# Shaping an antibody interface against Sb8

The site on Sb8 poses a problem of mixed chemistry. Its largely helical surface sets acidic side chains beside an arginine, polar groups and exposed aromatic and aliphatic residues. An antibody Fv must cover the greasy parts while offering partners to the polar groups it shields from water.

Target sequence: MPFPTLELLRQQCRIDSDNHTEDDLLDNYARAAIKRVENYLNRRLYEQAVPEGDPDGLLATDDVTLAIMLAVGYWYENREAQTLPTGFKALLEPYRFIPL

Starting Fv: VH: QVQLVQSGAEVKKPGASVKVSCKASGYTSTNDEINWMRQAPGQGLEWMGWIAISDGSTTYADKFQGRVTFTLDTSISTAYMELSRLRSDDTAVYYCARKPYVSSEPGLEYWGQGTLVTVSS VL: DVVMTQSPLSLPVTLGQPASISCRSSQSLQDPRGFNFLHWYLQKPGQSPQLLIYLGSNRASGVPDRFSGSGSGTDFTLKISRVEAEDVGVYYCMQNIGGLYTFGQGTKLEIK

Here is the predicted structure of the unmutated complex.
Amino acid sequence: MPFPTLELLRQQCRIDSDNHTEDDLLDNYARAAIKRVENYLNRRLYEQAVPEGDPDGLLATDDVTLAIMLAVGYWYENREAQTLPTGFKALLEPYRFIPL
Amino acid sequence: QVQLVQSGAEVKKPGASVKVSCKASGYTSTNDEINWMRQAPGQGLEWMGWIAISDGSTTYADKFQGRVTFTLDTSISTAYMELSRLRSDDTAVYYCARKPYVSSEPGLEYWGQGTLVTVSS
Amino acid sequence: DVVMTQSPLSLPVTLGQPASISCRSSQSLQDPRGFNFLHWYLQKPGQSPQLLIYLGSNRASGVPDRFSGSGSGTDFTLKISRVEAEDVGVYYCMQNIGGLYTFGQGTKLEIK
């Protein structure tokens, strides 16, 4: 599953499908969430294929997509900025790469 | 990979209009938006607005509201910017740029090569 | 209208030395959740602008770690720890809070 579409992020945040006024906010939140996923996993995320030159990379899976949507939805609804929602790390833990 | 190819340089007189084209080749997602910027000689970048590829919705910078129009022709993967009632201070290089939404490569990406528009009497 | 003011506008730097560029906005770029909608671009000579830093402090893909961003609200700083020849160009801050974009005037970095 690719990264969430902008339409899915609008749905996650209960924004009307034709309301573009917060598209940059949703995109900025999604970019922040992608970065948080990469930092937690210690792996680069890829949308379509992991390149030969980065064997530790991770193709975005349904769990990664859900983690991004969970974080964006949480930040959109909550006054506690940038804290991560319960379950974010749990979704990602099986994919974590810990170099020796 | 996306490439944006813009129409060639134009010379216009004050009061005229100009229409700059921006043709996308390669992959372009319907979630993307096309942004328009300009850069007057020796000056910085100035944002003019954007058009959403998904439904053609537009946002214009206040300075250009009423003088600029963005359109799409999705059948040929081309966006257009038309600026009317040209003045000499509209002389600039005009750029289109793609902004992919929800991408591992954030920001205004894949800029066109620029189109010089010269407005002189 | 959000006004973005950069300083300095011209920045001659000796190779290997640090550089620092300031960006100030007329309004807070921090949203209610604490995210700073401030981004840094570099336009190298003869090239289109490329993203360096997003959301105040995050490096874009492929950007060397000698580039760093800091600040919040109305005051932001881009730092280069050791300037290299490839860093020459015009640096812009850009804001997109509220869906309308504003660039700073640009800072031209040159090797002296």
């Amino acid at each position: 599953m690719p990264f969430p579409t902008l339409e899915l992020l609008r749905q996650q945040c209960r924004i009307d499908s034709d309301n573009h006024t917060e598209d940059d906010l949703l995109d900025n939140y999604a970019r922040a969430a992608i970065k948080r996923v990469e930092n937690y996993l210690n792996r680069r995320l890829y949308e379509q294929a992991v390149p030969e030159g980065d064997p530790d990379g991770l193709l975005a899976t349904d769990d990664v997509t859900l983690a991004i949507m969970l974080a964006v939805g949480y930040w959109y609804e909550n006054r506690e900025a940038q804290t991560l929602p319960t379950g974010f790390k749990a979704l990602l833990e099986p994919y974590r790469f810990i170099p020796l | 990979q996306v490439q944006l190819v813009q129409s060639g340089a134009e010379v216009k007189k004050p009061g005229a209009s100009v229409k700059v084209s921006c043709k996308a080749s390669g992959y372009t997602s319907t979630n993307d938006e096309i942004n328009w910027m300009r850069q007057a000689p020796g000056q910085g970048l100035e944002w003019m607005g954007w058009i959403a590829i998904s439904d053609g919705s537009t946002t214009y910078a206040d300075k250009f509201q009423g003088r600029v129009t963005f359109t799409l022709d999705t059948s040929i993967s081309t966006a257009y910017m038309e600026l009317s009632r040209l003045r000499s201070d509209d002389t600039a290089v005009y750029y289109c740029a793609r902004k992919p939404y929800v991408s591992s490569e954030p920001g205004l990406e894949y800029w066109g090569q620029g189109t010089l528009v010269t407005v002189s009497s | 209208d959000v006004v973005m003011t950069q300083s300095p506008l011209s920045l001659p730097v000796t190779l290997g030395q640090p550089a620092s560029i300031s960006c100030r906005s007329s309004q807070s770029l921090q949203d209610p959740r604490g995210f700073n909608f401030l981004h840094w671009y570099l336009q190298k000579p003869g090239q289109s602008p490329q993203l360096l830093i997003y959301l105040g402090s995050n490096r874009a893909s492929g950007v060397p770690d000698r580039f760093s961003g800091s600040g919040s609200g109305t005051d932001f700083t881009l730092k280069i720890s050791r300037v290299e020849a490839e860093d020459v160009g015009v640096y812009y801050c850009m804001q997109n809070i509220g869906g309308l974009y504003t660039f700073g005037q640009g800072t031209k970095l040159e090797i002296k």

Every structure and binding outcome described here comes from computational prediction, not measurement. Residues are numbered sequentially along each chain, without an antibody numbering scheme. Each candidate is compared with the parent sequence, meaning the best design up to that point.

## 1. What does light-chain R33M do?

Result: The candidate outperforms the starting design in silico and becomes the parent sequence. In CDR-L1, Arg33 lies against target Tyr29 and Trp75 and hydrogen-bonds to the target backbone at Trp75, Tyr76 and Asn78. Methionine gives up those bonds but keeps both aromatic neighbours, while CDR-H3 gains contact with target Pro4 and Ile34. An uncharged, flexible side chain may suit this aromatic patch better.

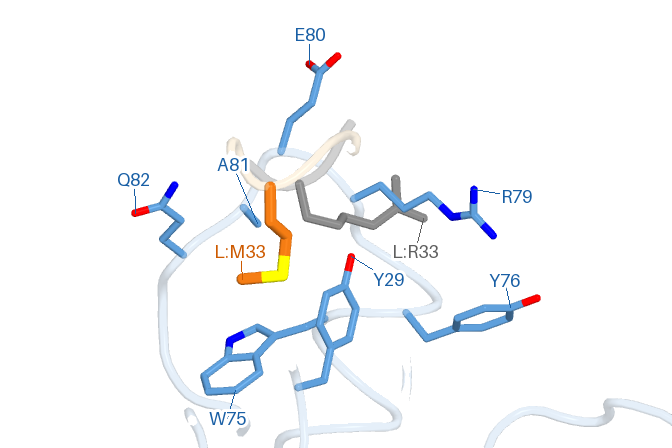
Light-chain R33M near target Tyr29 and Trp75, with the old side chain gray, the new one orange and target residues blue. The close-ups each come from a single predicted structure, whose polar contacts are dashed; the text follows the consensus of the predictions, so the two can differ.

## 2. How does heavy-chain Y101K + S104P + light-chain G98D fare?

Result: It underperforms the parent sequence by a wide margin in silico. Heavy-chain Tyr101, in CDR-H3, bonds to the backbone of target Pro4 and touches Pro4, Thr5, Leu6, Leu9, Asp27 and Ala30. Lysine keeps only Leu6 and Asp27, adding a salt bridge to target Asp24. Proline at heavy-chain 104 trades a backbone hydrogen bond to target Arg31 for contact with Phe3, and light-chain 98 still only grazes target Thr21. Lost packing and hydrogen bonds probably outweigh the new charge pair.

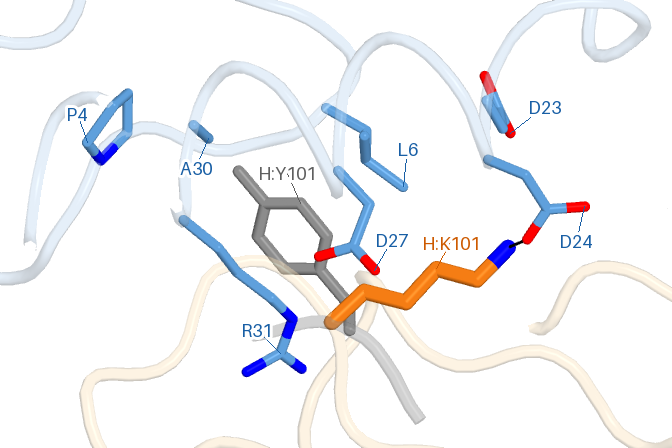
Heavy-chain Y101K with target Pro4, Leu6, Asp24 and Asp27.

## 3. What follows from light-chain G99S?

Result: The substitution is predicted to destabilize the complex and is dropped. In CDR-L3, serine rests against target Thr21, which glycine hardly reaches, and light-chain Phe35 gains contact with target Ala32. These gains do not explain the decline.

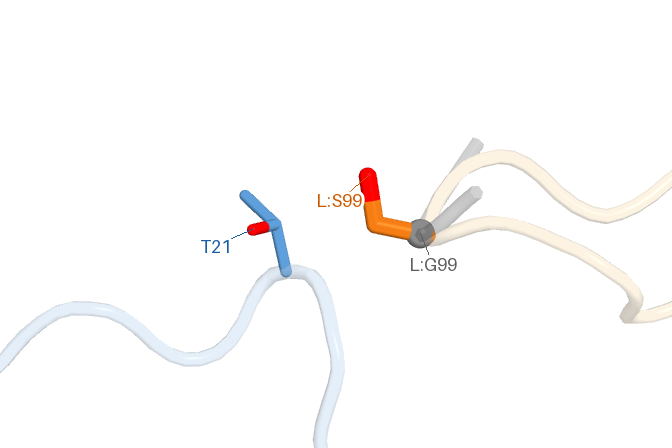
Light-chain G99S beside target Thr21.

## 4. What happens with heavy-chain N31D + Y101L + light-chain D31G?

Result: This candidate greatly underperforms in silico. In the parent sequence, heavy-chain Asn31 of CDR-H1 and Tyr101 hold the target's Pro4 to Leu6 stretch, while light-chain Asp31 hydrogen-bonds to target Tyr29. The candidate cannot be placed reliably on the target, so its contacts are unknown and no single substitution can be blamed.

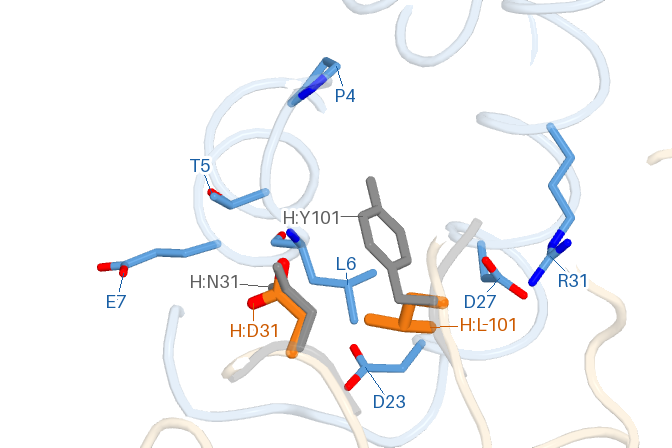
Heavy-chain Y101L + N31D laid onto the earlier design's pose, near target Pro4, Thr5, Leu6 and Asp27.

## 5. How does heavy-chain S57G + light-chain D31E compare?

Result: The pair is predicted to stabilize the complex, and both substitutions are carried forward. Light-chain Glu31 keeps the hydrogen bond to target Tyr29 and adds packing against Leu25 and Tyr29. In CDR-H2, glycine gives up the serine's contact with target His20. Glutamate's extra methylene plausibly improves the fit, although neither change is tested alone.

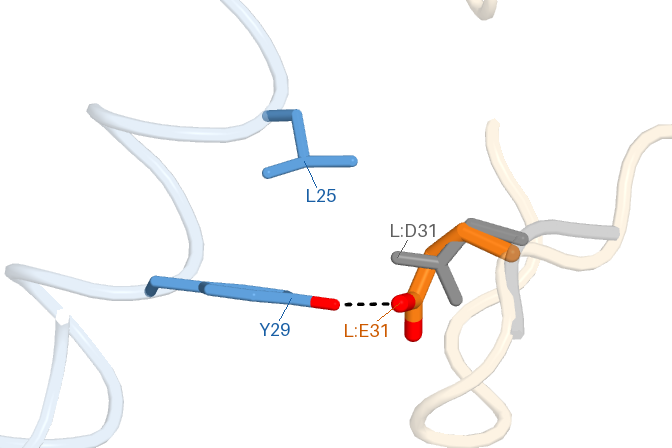
Light-chain D31E with target Leu25 and Tyr29.

## 6. What does light-chain G99S do in this background?

Result: The candidate is about level with the parent sequence in silico and is not adopted. Serine again meets target Thr21, but heavy-chain Lys99 loses packing against target Asp24, as does light-chain Phe35 against target Tyr29. The gain and losses may cancel.

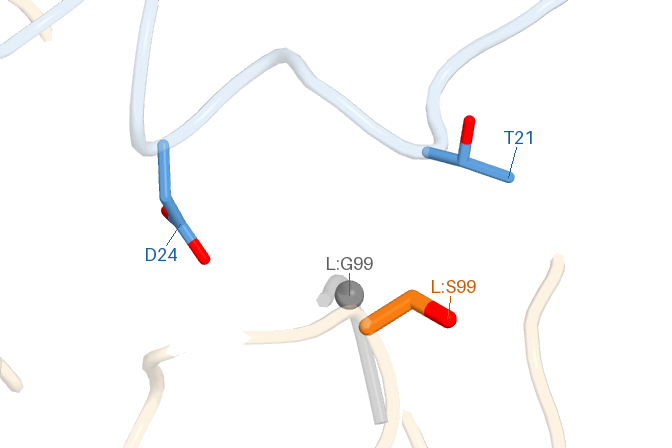
Light-chain G99S near target Thr21 and Asp24.

## 7. What is the effect of light-chain E31L?

Result: Strong destabilization of the complex is predicted. Glutamate lies against target Leu25 and Tyr29 and bonds to the latter, whereas leucine only brushes these residues and Arg79. Contacts rearrange elsewhere too, with light-chain Met33 losing target Tyr29. Despite its hydrophobic neighbours, this position appears to need a side chain that can hydrogen-bond.

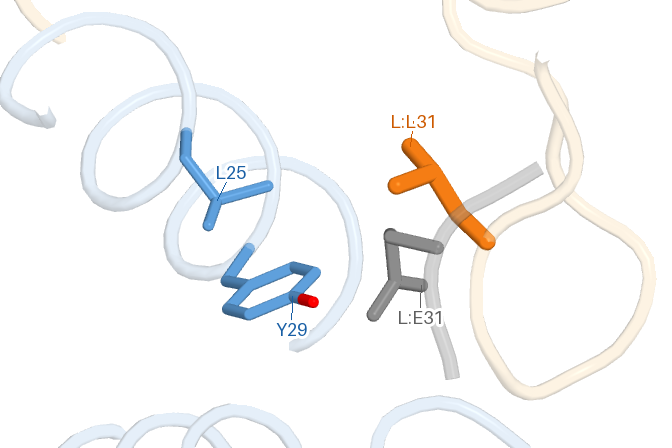
Light-chain E31L near target Leu25 and Tyr29, with the old binder laid onto the new pose.

## 8. Where does heavy-chain N31L + K99N lead?

Result: The candidate underperforms heavily in silico. Leucine stays against target Thr5 but cannot make asparagine's hydrogen bond to the Leu6 backbone. In CDR-H3, Lys99 forms salt bridges with target Asp24 and Asp27, and its replacement has no lasting contact. Removing the positive charge from this acidic pair is probably costly, though both substitutions may contribute.

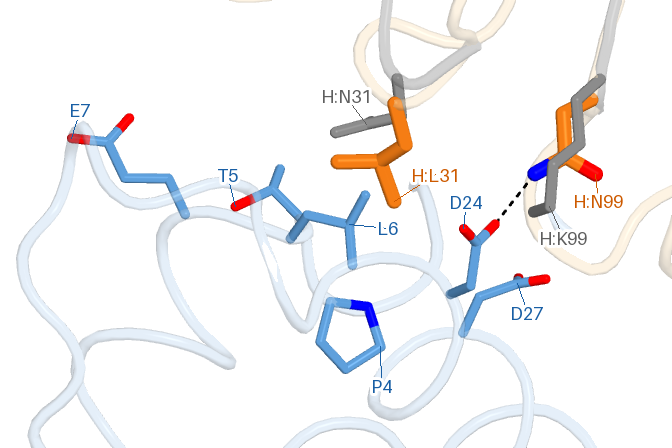
Heavy-chain N31L + K99N with target Thr5, Leu6, Asp24 and Asp27.

## 9. How does light-chain F37N fare?

Result: It is predicted to destabilize the complex. The CDR-L1 phenylalanine covers target Asp24, Leu25 and Asn28, while asparagine offers just a hydrogen bond to Asn28. Light-chain Asn96 gains a bond to target Asp24, but heavy-chain Lys99 and Val102 lose packing. In this background, the new bonds seem not to repay the lost contact.

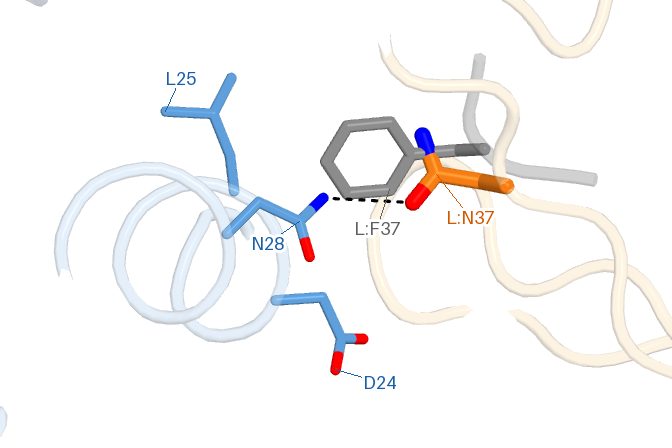
Light-chain F37N with target Asp24, Leu25 and Asn28.

## 10. What comes of heavy-chain Y101L + S104P + light-chain G99S?

Result: In silico, it underperforms the parent sequence by a long way. Heavy-chain Leu101 retains target Leu6 and Asp27 but loses Thr5 and both the packing and the hydrogen bond at Pro4. Heavy-chain Pro104 touches target Phe3 and Glu47 instead of bonding to Arg31, and light-chain Ser99 scarcely reaches target Thr21. The resemblance to candidate 2 suggests that heavy-chain Tyr101, Ser104 or both matter.

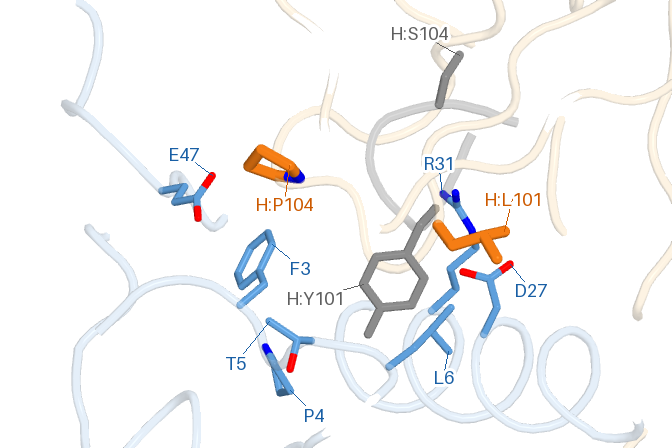
Heavy-chain Y101L + S104P with target Phe3, Pro4, Leu6, Asp27 and Arg31.

## 11. What does heavy-chain Y27R + P106A + light-chain G99D do?

Result: The combination is predicted to destabilize the complex greatly. Arg27 in CDR-H1 turns a glancing contact with target Gln48 into a hydrogen bond, and light-chain Asp99 settles against target Thr21. However, alanine loses most of the CDR-H3 proline's contact with target Arg31, and heavy-chain Pro100 loses its backbone bond to that residue. A looser hold on Arg31, or added negative charge near target Asp24, could be responsible.

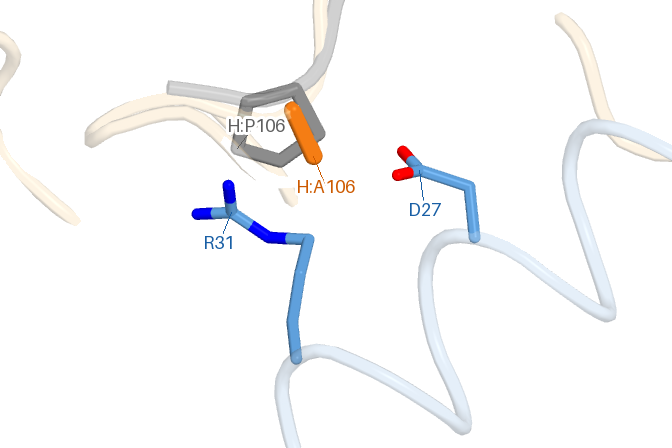
Heavy-chain P106A near target Asp27 and Arg31.

## 12. What happens with heavy-chain S104K?

Result: The candidate underperforms in silico. The backbone hydrogen bond from Ser104 to target Arg31 disappears, and lysine only skims that residue. A long cationic side chain may disturb the loop or be repelled by the arginine.

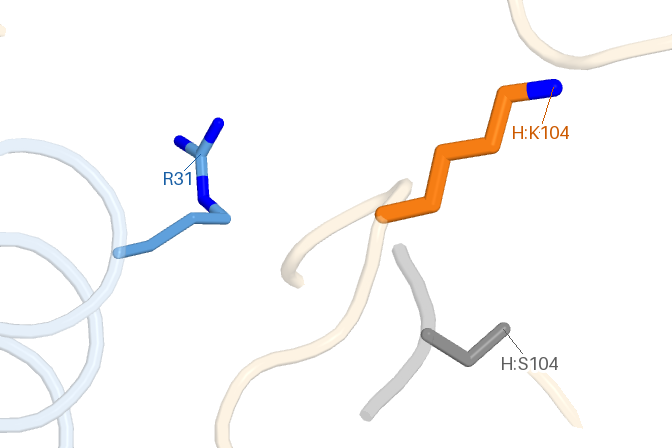
Heavy-chain S104K beside target Arg31.

## 13. How does heavy-chain E33T + light-chain F37N + G99S compare?

Result: Predicted stability is essentially unchanged, so the parent sequence stays. Threonine removes a CDR-H1 negative charge close to target Asp24. Light-chain Asn37 touches and bonds to target Asn28 in place of the ring's broader coverage, and light-chain Ser99 grazes target Thr21. The pose shifts, bringing heavy-chain Tyr101 to target Asp23 and Asp24 while heavy-chain Asn31 leaves target Thr5 and Leu6, perhaps an even exchange.

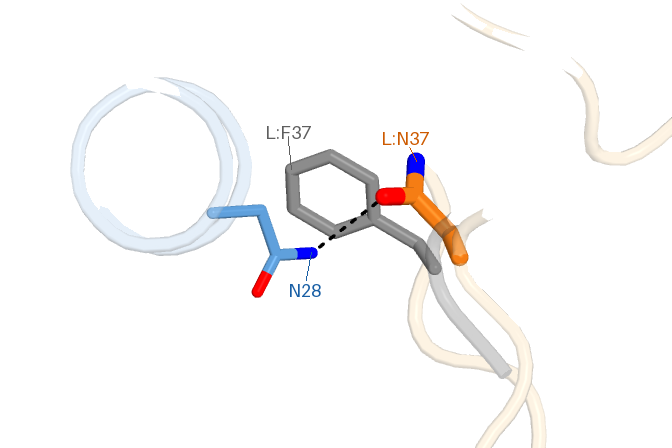
Light-chain F37N beside target Asn28, with the old binder laid onto the new pose.

## 14. What does heavy-chain E33T do alone?

Result: Alone, it is predicted to destabilize the complex. Removing a like charge near target Asp24 looks attractive, but threonine makes no consistent target contact. Heavy-chain Val102 swaps target Arg31 for Phe3, and light-chain Phe35 loses target Tyr29. Glutamate may support the loops indirectly, though its contacts leave the cause unclear.

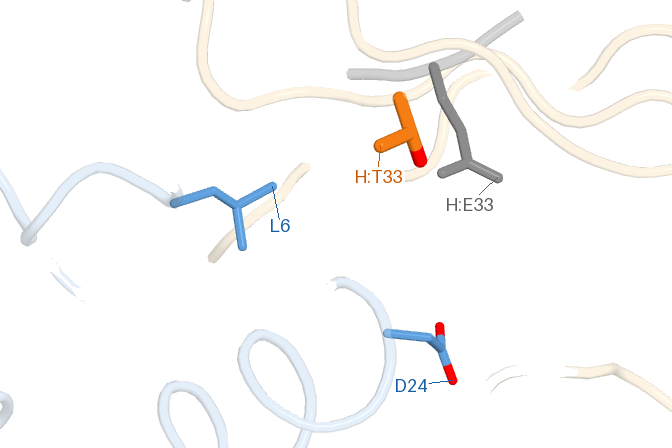
Heavy-chain E33T with target Leu6 and Asp24.

## 15. What is the effect of heavy-chain V102W + S104Q?

Result: This candidate underperforms severely in silico. Val102 touches target Arg31 and Ile34 and bonds through its backbone to Asp27. Tryptophan keeps Ile34 and reaches target Phe3 and Pro4, but lacks that bond. The backbone bonds from heavy-chain positions 100 and 104 to target Arg31 also vanish. The bulkier pair probably displaces CDR-H3 from the helix.

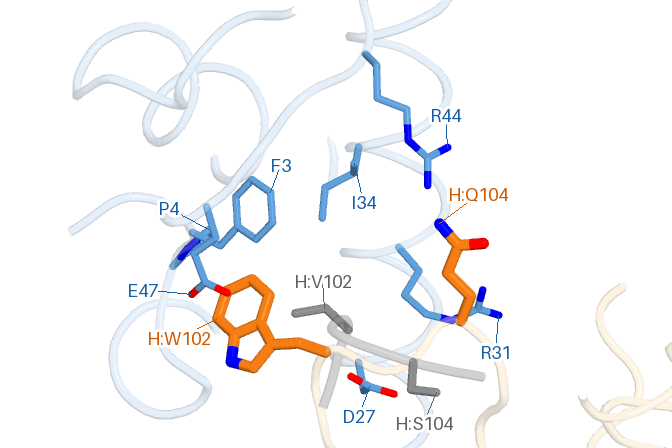
Heavy-chain V102W + S104Q with target Phe3, Pro4, Asp27, Arg31 and Ile34.

## 16. What follows from heavy-chain N31Y + S54G?

Result: A less stable complex is predicted. Tyrosine preserves contact with target Thr5 but loses the bond to the Leu6 backbone, and glycine in CDR-H2 removes a faint contact with target His20. Heavy-chain Pro100 and Ser104 also lose their bonds to target Arg31. The missing hydrogen bonds are a plausible cause.

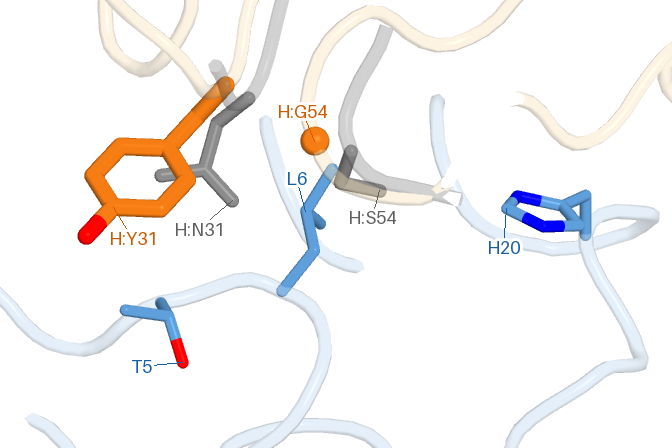
Heavy-chain N31Y + S54G with target Thr5, Leu6 and His20.

## 17. How does heavy-chain I53P + light-chain F37N + G99S fare?

Result: It outperforms the parent sequence in silico, and all three substitutions are kept. Where glycine made only faint contact, light-chain Ser99 rests on target Thr21 and bonds to the backbone of Thr21 and Asp24. Light-chain Asn37 replaces ring packing with a bond to target Asn28. Light-chain Asn96 gains a bond to target Asp24 and heavy-chain Trp50 reaches target Asp23, although light-chain Glu31 leaves target Tyr29. Heavy-chain position 53 has no stable target contact before or after, so proline may act by shaping CDR-H2. Neither light-chain substitution helps alone, which suggests that their value depends on context.

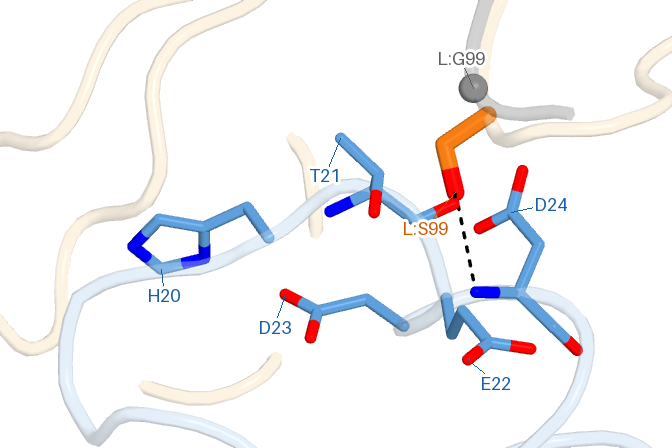
Light-chain G99S near the target stretch from His20 to Asp24.

## Which design comes out best?

Candidate 17 far outperforms the starting design in silico, and its interface is predicted with confidence. It carries heavy-chain I53P + S57G and light-chain D31E + R33M + F37N + G99S.

Final Fv: VH: QVQLVQSGAEVKKPGASVKVSCKASGYTSTNDEINWMRQAPGQGLEWMGWIAPSDGGTTYADKFQGRVTFTLDTSISTAYMELSRLRSDDTAVYYCARKPYVSSEPGLEYWGQGTLVTVSS VL: DVVMTQSPLSLPVTLGQPASISCRSSQSLQEPMGFNNLHWYLQKPGQSPQLLIYLGSNRASGVPDRFSGSGSGTDFTLKISRVEAEDVGVYYCMQNIGSLYTFGQGTKLEIK

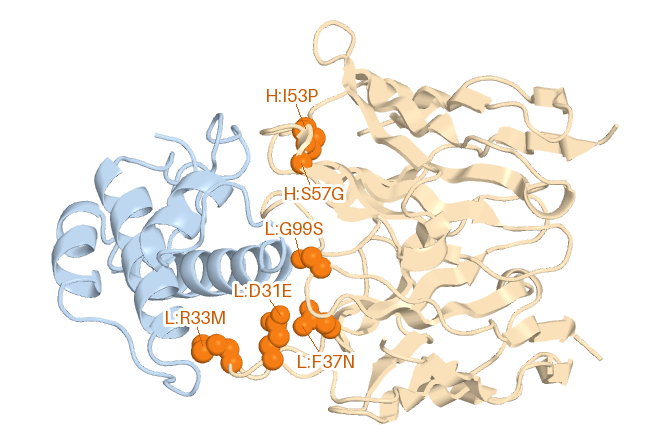
The whole final complex, with the target pale blue, the binder pale orange and side chains that differ from the start as orange spheres.

## What does Sb8 want from a binder?

On the heavy chain, the predictions favor keeping CDR-H3 intact: cationic Lys99 for target Asp24 and Asp27, aromatic Tyr101 for target Pro4 and Leu6, and compact Pro100, Val102, Ser104 and Pro106 around target Arg31. They also favor a small polar residue at heavy-chain 31 to bond with the target backbone. Much of this evidence comes from combined substitutions.

On the light chain, they favor methionine at 33 against target Tyr29 and Trp75, and glutamate at 31, which finally touches target Leu25 and bonds to Asn28. Polar light-chain Asn37 and Ser99 come out ahead only in combination with heavy-chain Pro53.

The predictions disfavor bulky replacements in CDR-H3, leucine at light-chain 31, and changing heavy-chain Glu33 merely because it sits near a like charge. Any added contact needs weighing against what the rest of the interface gives up.